User: The target is a bacterial methyltransferase: MSKDHFSIKAKQYDDSPKRVQNVTNIANTIKHAIDFSSDMRVMDFGSGTGLLLERIAPMVKEITAIDISESMMKQLIAKQDTLACKLQTLKLDLESNDIDQKFNGIISSMTMHHIKDVAAMFIKFFALLSPRGFIAIADIDTEDGSFHDEDTGVHHHGFDRDWIMQQAEIAGFENLKIETASEMSKPQGDYSVFLLTGFRAK

The starting minibinder is: GYSDLTVDEAVGVIRRDAPALSARVKAKRRRLIASGDYTLADATRFAQALQAILKVATGRFDPRSPLDLEHLRAFGEAMDLPD

In silico complex, binder last:
Amino acid sequence: MSKDHFSIKAKQYDDSPKRVQNVTNIANTIKHAIDFSSDMRVMDFGSGTGLLLERIAPMVKEITAIDISESMMKQLIAKQDTLACKLQTLKLDLESNDIDQKFNGIISSMTMHHIKDVAAMFIKFFALLSPRGFIAIADIDTEDGSFHDEDTGVHHHGFDRDWIMQQAEIAGFENLKIETASEMSKPQGDYSVFLLTGFRAK
Amino acid sequence: GYSDLTVDEAVGVIRRDAPALSARVKAKRRRLIASGDYTLADATRFAQALQAILKVATGRFDPRSPLDLEHLRAFGEAMDLPD
């Protein structure tokens, strides 16, 4: 049952003009905030069908896509030959598992509000980065719970910017910056998306 | 050491010196990262120590919370590490 629903949802996900515009805005904000290089190895946390990573791919050597959804990963693999960088995929719940690998950067879009323990996740991100590695995490500003119409595994109704910056700081990230990356209008309300960037200095 | 303090003693120490203790924990973290022996367990300990300091300093520490007590224990352990 849930497997069939995810398969249909994955195809519909790529076809949504508003979702594509949101991720395009996020990707453009990341490109302006981060000085990418073609030798970088980057992790996309919560990659879904690859909307974010495909827009970052031209800037880097390799992207490791991490997601729990088999059906979304299948859609991503199907477009692998169109990507401008090398793709690795890991079907993995990073809250419960570890990876023995280092990255030059971590990007993520619209995933952190599904994570139960955000503080613990920032600690894991720090451990997964090489010195001078970056995070670029985009997610919803605080909202009243109306963003999702149904229970989709949401643990947070967006984030207070000072709070999420503090969690990243506590984990060890430095040079923290947060800015508006995208804005969305839905019948139930208006929502904004921030981009949080920071660095592991050592 | 700090790990031997009672809950009330540790809370009292933090209330008096929270900014200085936070700076000392961060300095110890920086040195351990530079040594090359920085593990996920180390990262968790320092983050929990800083959370304990923050909770006490802002009046949000709950001595009946198993989580808050765990964070306070991490504070003691972090402070007992060499400078």

Reply: All structures and binding effects here are computed estimates, untested by experiment.

User: Round 1 is R29K/A47R/L54P. Binder R29, in helix 1, hydrogen-bonds to the backbone of target I170, while A47 and L54, in helix 2, rest against target I123 and Q166. What happens?

Reply: The combination is predicted to be strongly deleterious, and no reliable complex emerges. Proline may disrupt helix 2, and arginine may not fit where alanine sits, but neither is tested alone.

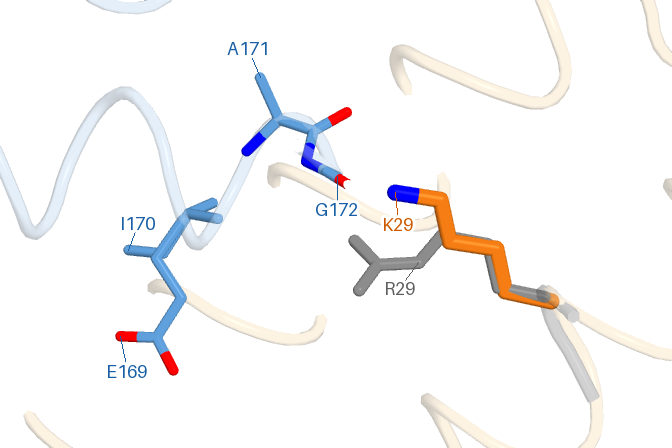
R29K overlaid on the template pose near target E169, I170 and G172, with the old side chain gray, the new orange and target residues blue. Here and below, any dashes link polar atoms that lie close in one sampled model; the text counts only contacts that most of the models share.

User: Round 2 is L40F/L54V, both in helix 2. Binder L40 grazes target D98, I123 and A127, and L54 meets target Q166.

Reply: This pair is predicted to be strongly deleterious, leaving the binder's placement uncertain. Valine is shorter than leucine and less suited to helices, while phenylalanine may crowd its neighbors.

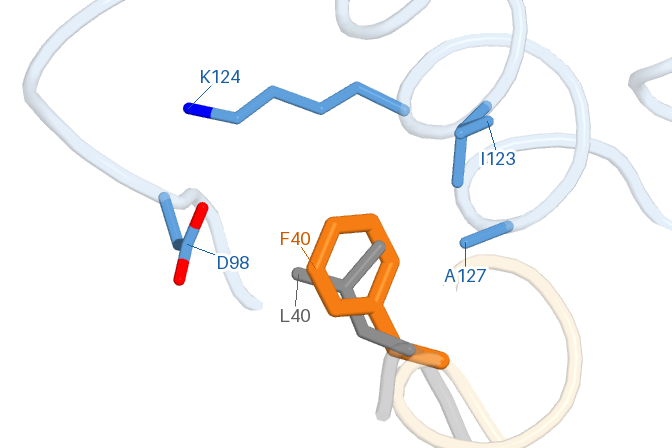
L40F beside target D98, I123, K124 and A127.

User: What about T44G/Q51Y in round 3? In helix 2, T44 brushes target I123, while Q51 hydrogen-bonds to target Q167 and lies against I170.

Reply: It is predicted to be deleterious. There is no dependable pose to inspect. Glycine could loosen the helix, but its effect cannot be separated from tyrosine's.

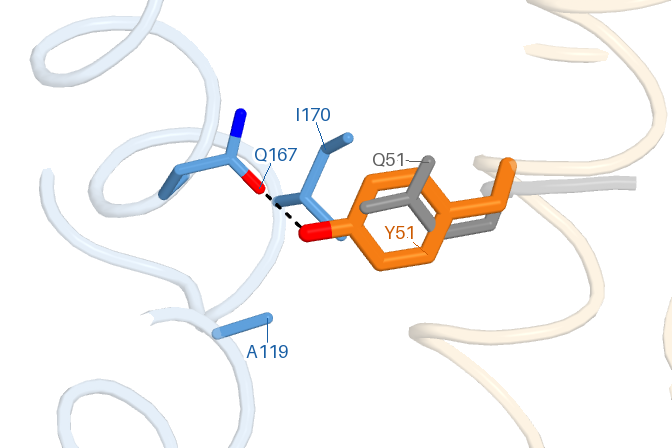
Q51Y with target A119, Q167 and I170.

User: Round 4 brings R29V/I33V/L50I. Binder R29 bonds to the backbone of target I170, which binder L50 also contacts. I33, in helix 1, leans on target F126 and K202.

Reply: These mutations are predicted to be severely deleterious, with no convincing bound arrangement. Valine cannot replace arginine's hydrogen bond, and three beta-branched replacements may pack poorly in these helices.

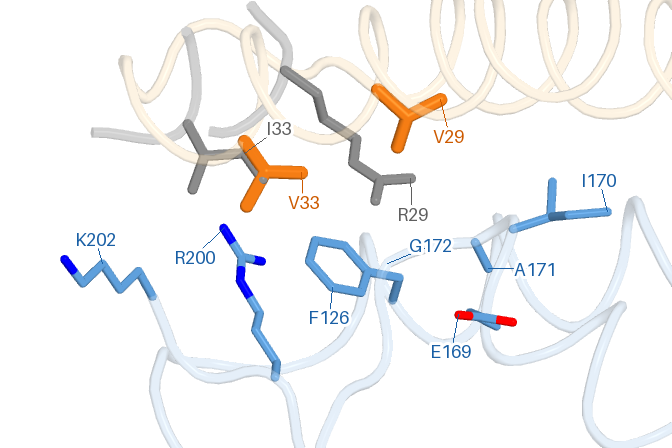
R29V and I33V near target F126, I170 and K202.

User: Round 5 tries R29E/I33W/Q51W. The old residues contact the target's I170 backbone, F126 and K202, and Q167 and I170, respectively.

Reply: The set is predicted to be strongly deleterious, and its interface is unresolved. Glutamate reverses the charge near target E169, and two tryptophans may be too bulky.

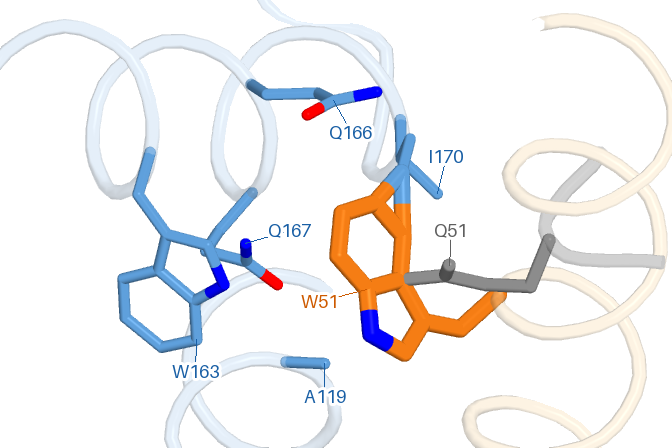
Q51W among target A119, W163, Q167 and I170.

User: Round 6 is R30D/I33E, in helix 1. R30 has no lasting target contact, whereas I33 sits against target F126 and K202.

Reply: That is predicted to be deleterious, so the starting design remains the template. No trustworthy pose results, perhaps because a carboxylate suits the F126 ring less well than isoleucine does.

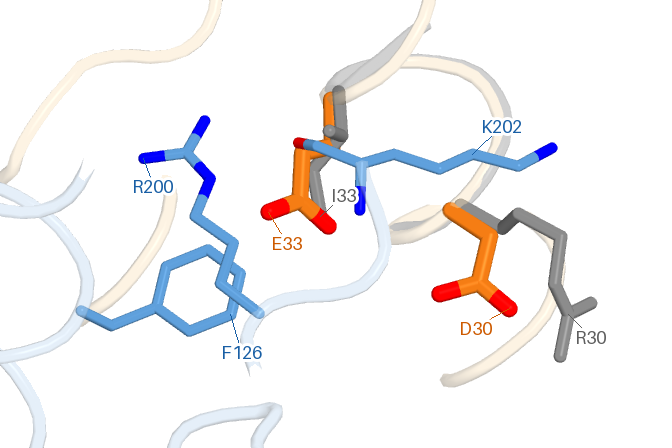
I33E and R30D overlaid on the template pose, with target F126, R200 and K202.

User: Round 7 combines L32A/A43L/Q51Y. L32, in helix 1, lacks steady target contact. A43, in helix 2, skims target I123, and Q51 engages target Q167 and I170.

Reply: This is predicted to be beneficial and becomes the template. L43 reaches target F126 and A127. Y51 covers target A119, Q167 and I170, keeping the Q167 hydrogen bond, while A32 stays out of contact. Binder loop residue Y38 trades packing against target F126 for a hydrogen bond to R200.

Greater nonpolar coverage probably helps, though no mutation is isolated. Q51Y also appears in round 3, so the accompanying mutations evidently matter.

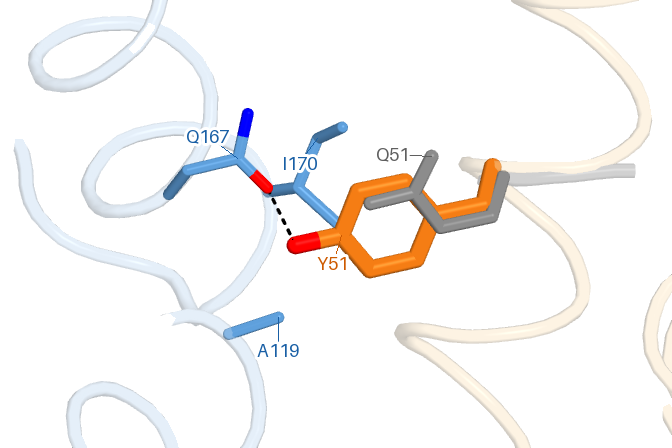
Q51Y alongside target A119, Q167 and I170.

User: Round 8 applies L43F/T44S. Binder L43 touches target F126 and A127, and T44 just reaches target I123.

Reply: The pair is predicted to be strongly deleterious, without a credible complex. A rigid ring may not fit leucine's space, and serine offers the helix little support.

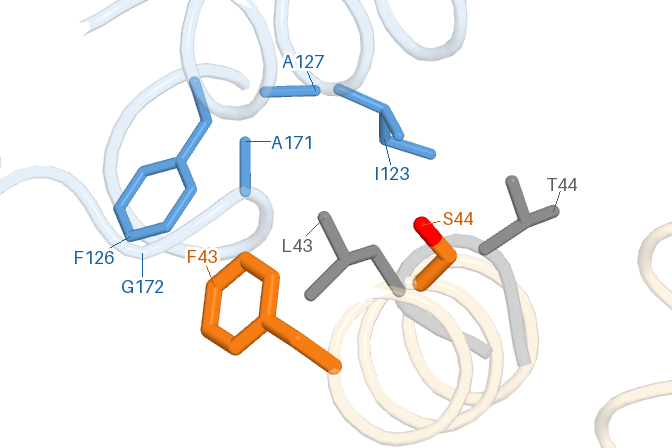
L43F and T44S near target I123, F126 and A127.

User: And A47V/Y51K in round 9? A47 sits against target I123, while Y51 spans target A119, Q167 and I170.

Reply: Together they are predicted to be highly deleterious, and the binder cannot be placed reliably. Lysine puts a charge on a largely nonpolar patch, and valine may overfill the space beside I123.

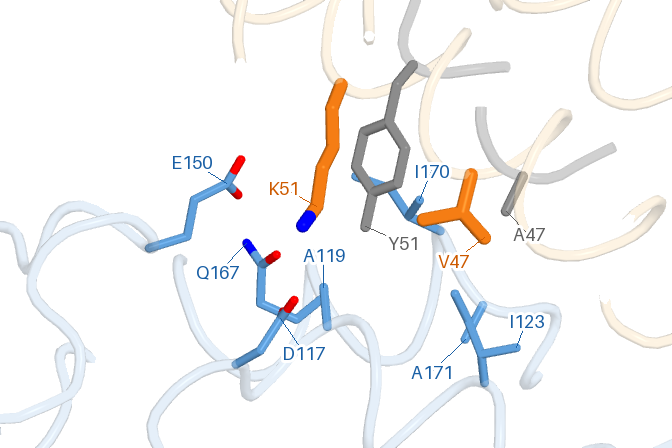
Y51K and A47V with target A119, I123, Q167 and I170.

User: Round 10 is R29K/L50F/L54I. R29 bonds to the target's I170 backbone, L50 now only grazes that residue, and L54 meets target Q166.

Reply: This trio is predicted to be strongly deleterious, with no clear docking. The substitutions preserve charge or hydrophobicity, which suggests that side-chain shape or reach matters too.

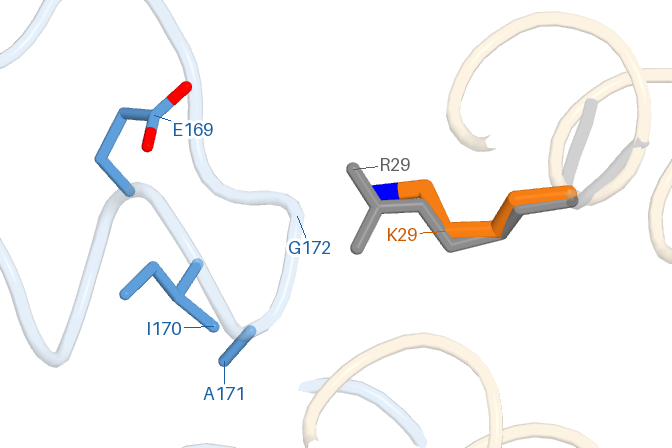
R29K superimposed on the template pose beside target E169, I170 and G172.

User: Round 11 tests V13L/Y51F. V13, in helix 1, has no regular target contact. Y51 covers target A119, Q167 and I170 and hydrogen-bonds to Q167.

Reply: The change is predicted to be strongly beneficial, giving a new template. F51 keeps the same packing partners without the hydrogen bond, so the hydroxyl appears dispensable, and phenylalanine may be easier to bury. L13 stays off the target but could improve the binder's own packing. Either mutation could account for the gain.

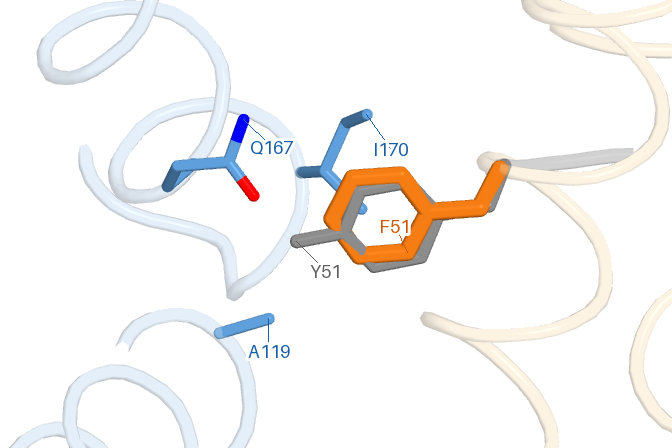
Y51F against target A119, Q167 and I170.

User: Round 12 is L43M/L50Y. In this template, the two leucines contact target A127 and I170, respectively.

Reply: Replacing them is predicted to be severely deleterious, and no dependable interface forms. Methionine is more flexible, while tyrosine may force extra bulk and a hydroxyl against I170.

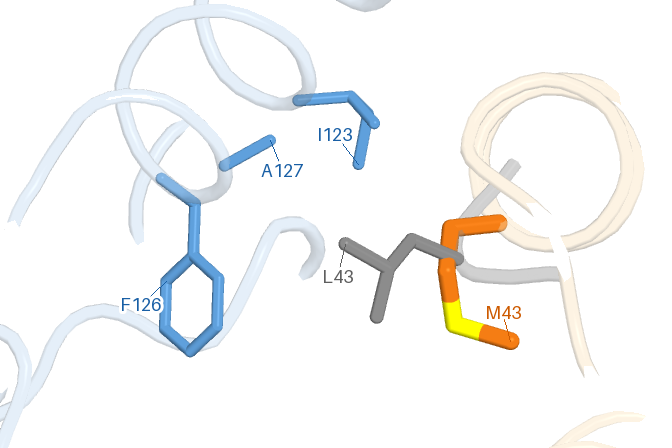
L43M near target I123, F126 and A127.

User: How does T44Q/F51S fare in round 13? T44 brushes target I123, and F51 lies across target A119, Q167 and I170.

Reply: It is predicted to be strongly deleterious. Q44 settles against I123 and binder A47 gains contact with I170, but S51 only skims I170. The added contacts apparently cannot make up for losing the ring.

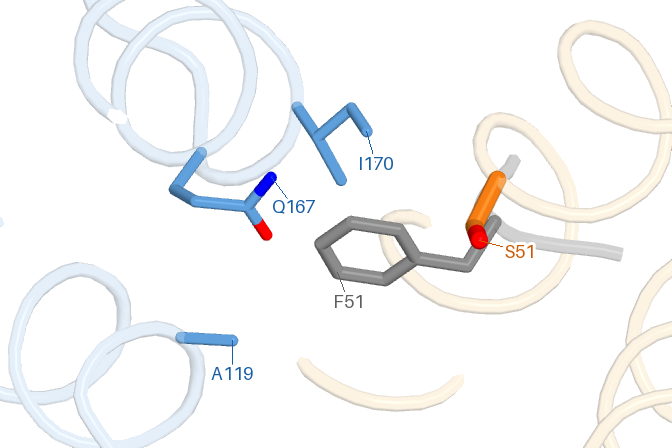
F51S with target A119, Q167 and I170.

User: Round 14 is R29H/F51Y. R29 supplies the bond to the target's I170 backbone, and F51 covers target A119, Q167 and I170.

Reply: These are predicted to be strongly deleterious, leaving the pose uncertain. Since Y51 supports a complex in round 7, histidine's shorter reach is a plausible cause, although the restored hydroxyl may contribute.

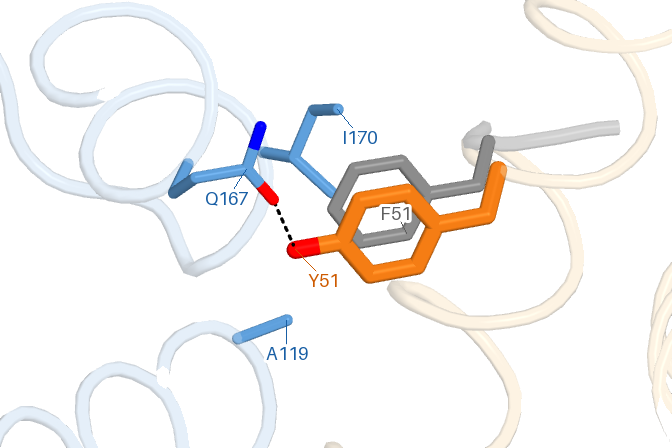
F51Y beside target A119, Q167 and I170.

User: Round 15 makes S22T/H71Q, in helices 1 and 3. Neither old residue consistently touches the target.

Reply: The pair is predicted to be beneficial and joins the template. Neither new residue makes steady target contact, although binder I33 regains its packing against target K202. The contacts offer no direct explanation.

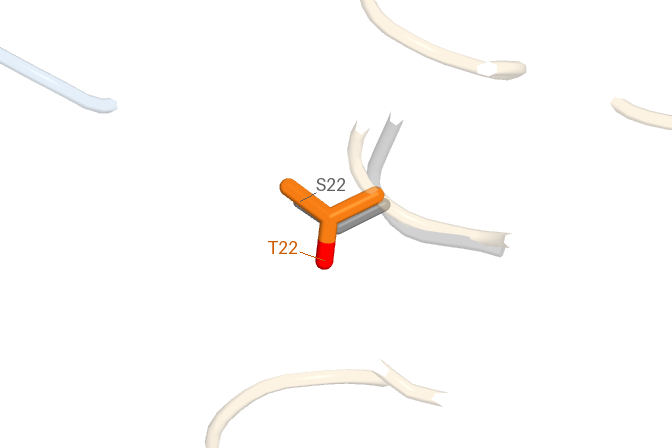
S22T, with no target residue near enough to draw.

User: Round 16 is L13A/L43A/M79E. L43 rests on target A127, while L13 and helix 3's M79 have no steady target partners.

Reply: This combination is predicted to be deleterious. A43 merely grazes target I123. Binder Y38 loses its bond to target R200 and returns to F126, and binder L40 picks up target A127. The Y38 shift reverses that of round 7, suggesting that L43 influences the loop's position. The other mutations may weaken the fold.

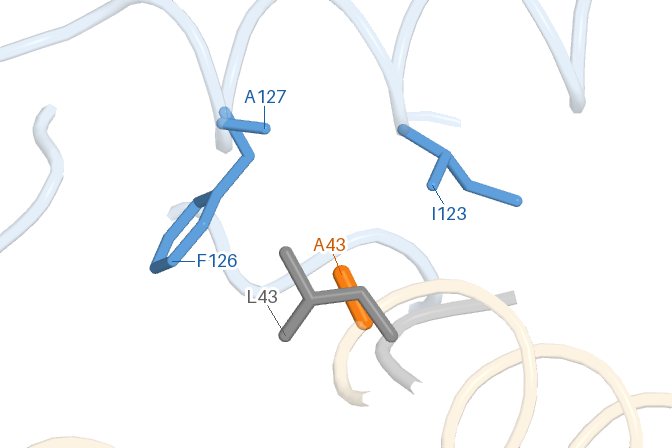
L43A near target I123, F126 and A127.

User: Round 17 pairs G12A/T44L. G12, in helix 1, makes no persistent target contact, and T44 lightly touches target I123.

Reply: The result is predicted to be strongly deleterious. L44 now packs against I123, and A12 remains off the interface. These contacts do not explain the loss, but they show that added packing need not improve a design.

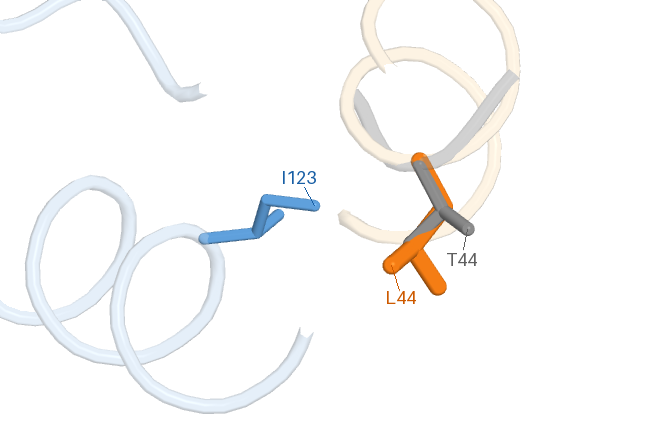
T44L next to target I123.

User: Which design is best overall?

Reply: The round 15 template, carrying V13L/S22T/L32A/A43L/Q51F/H71Q. Together these mutations are predicted to be strongly beneficial relative to the start, with a confidently modeled interface.

Its sequence is: GYSDLTVDEAVGLIRRDAPALTARVKAKRRRAIASGDYTLADLTRFAQALFAILKVATGRFDPRSPLDLEQLRAFGEAMDLPD

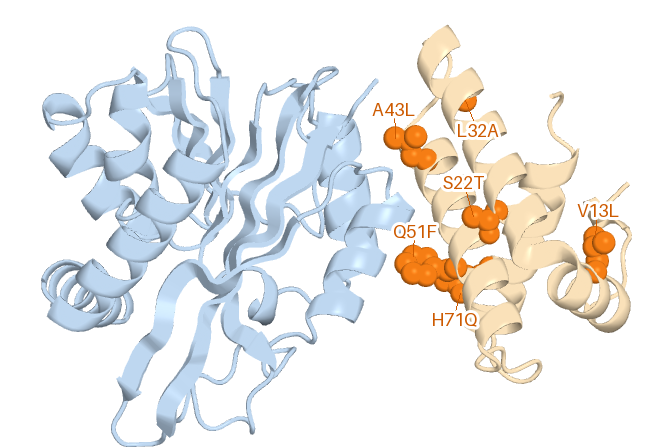
The final complex, with the target pale blue, the binder pale orange and side chains that differ from the start as orange spheres.

User: What does this target want from a binder?

Reply: The predictions favor a closely fitted, nonpolar face on binder helix 2. Phenylalanine at 51 covers target A119, Q167 and I170, and a small alanine at 47 meets I123. Leucines complete the face: 40 on target I123 and K124, 43 on A127, 50 on I170 and 54 on Q166. From helix 1, aliphatic I33 adds packing against target F126 and K202.

Polar contacts accompany this packing. Binder K26 forms a salt bridge with target E169, R29 hydrogen-bonds to the target's I170 backbone, and Y38 bonds to target R200. K26 and Y38 are never mutated, so their importance is untested.

The predictions disfavor replacing R29, putting small or charged residues at 51, enlarging 47, placing rings at 43 or 50, and introducing proline, glycine or more beta-branching into helix 2. Every replacement of T44 also belongs to a poorer design. Because the mutations always come in groups, each positional preference remains an inference.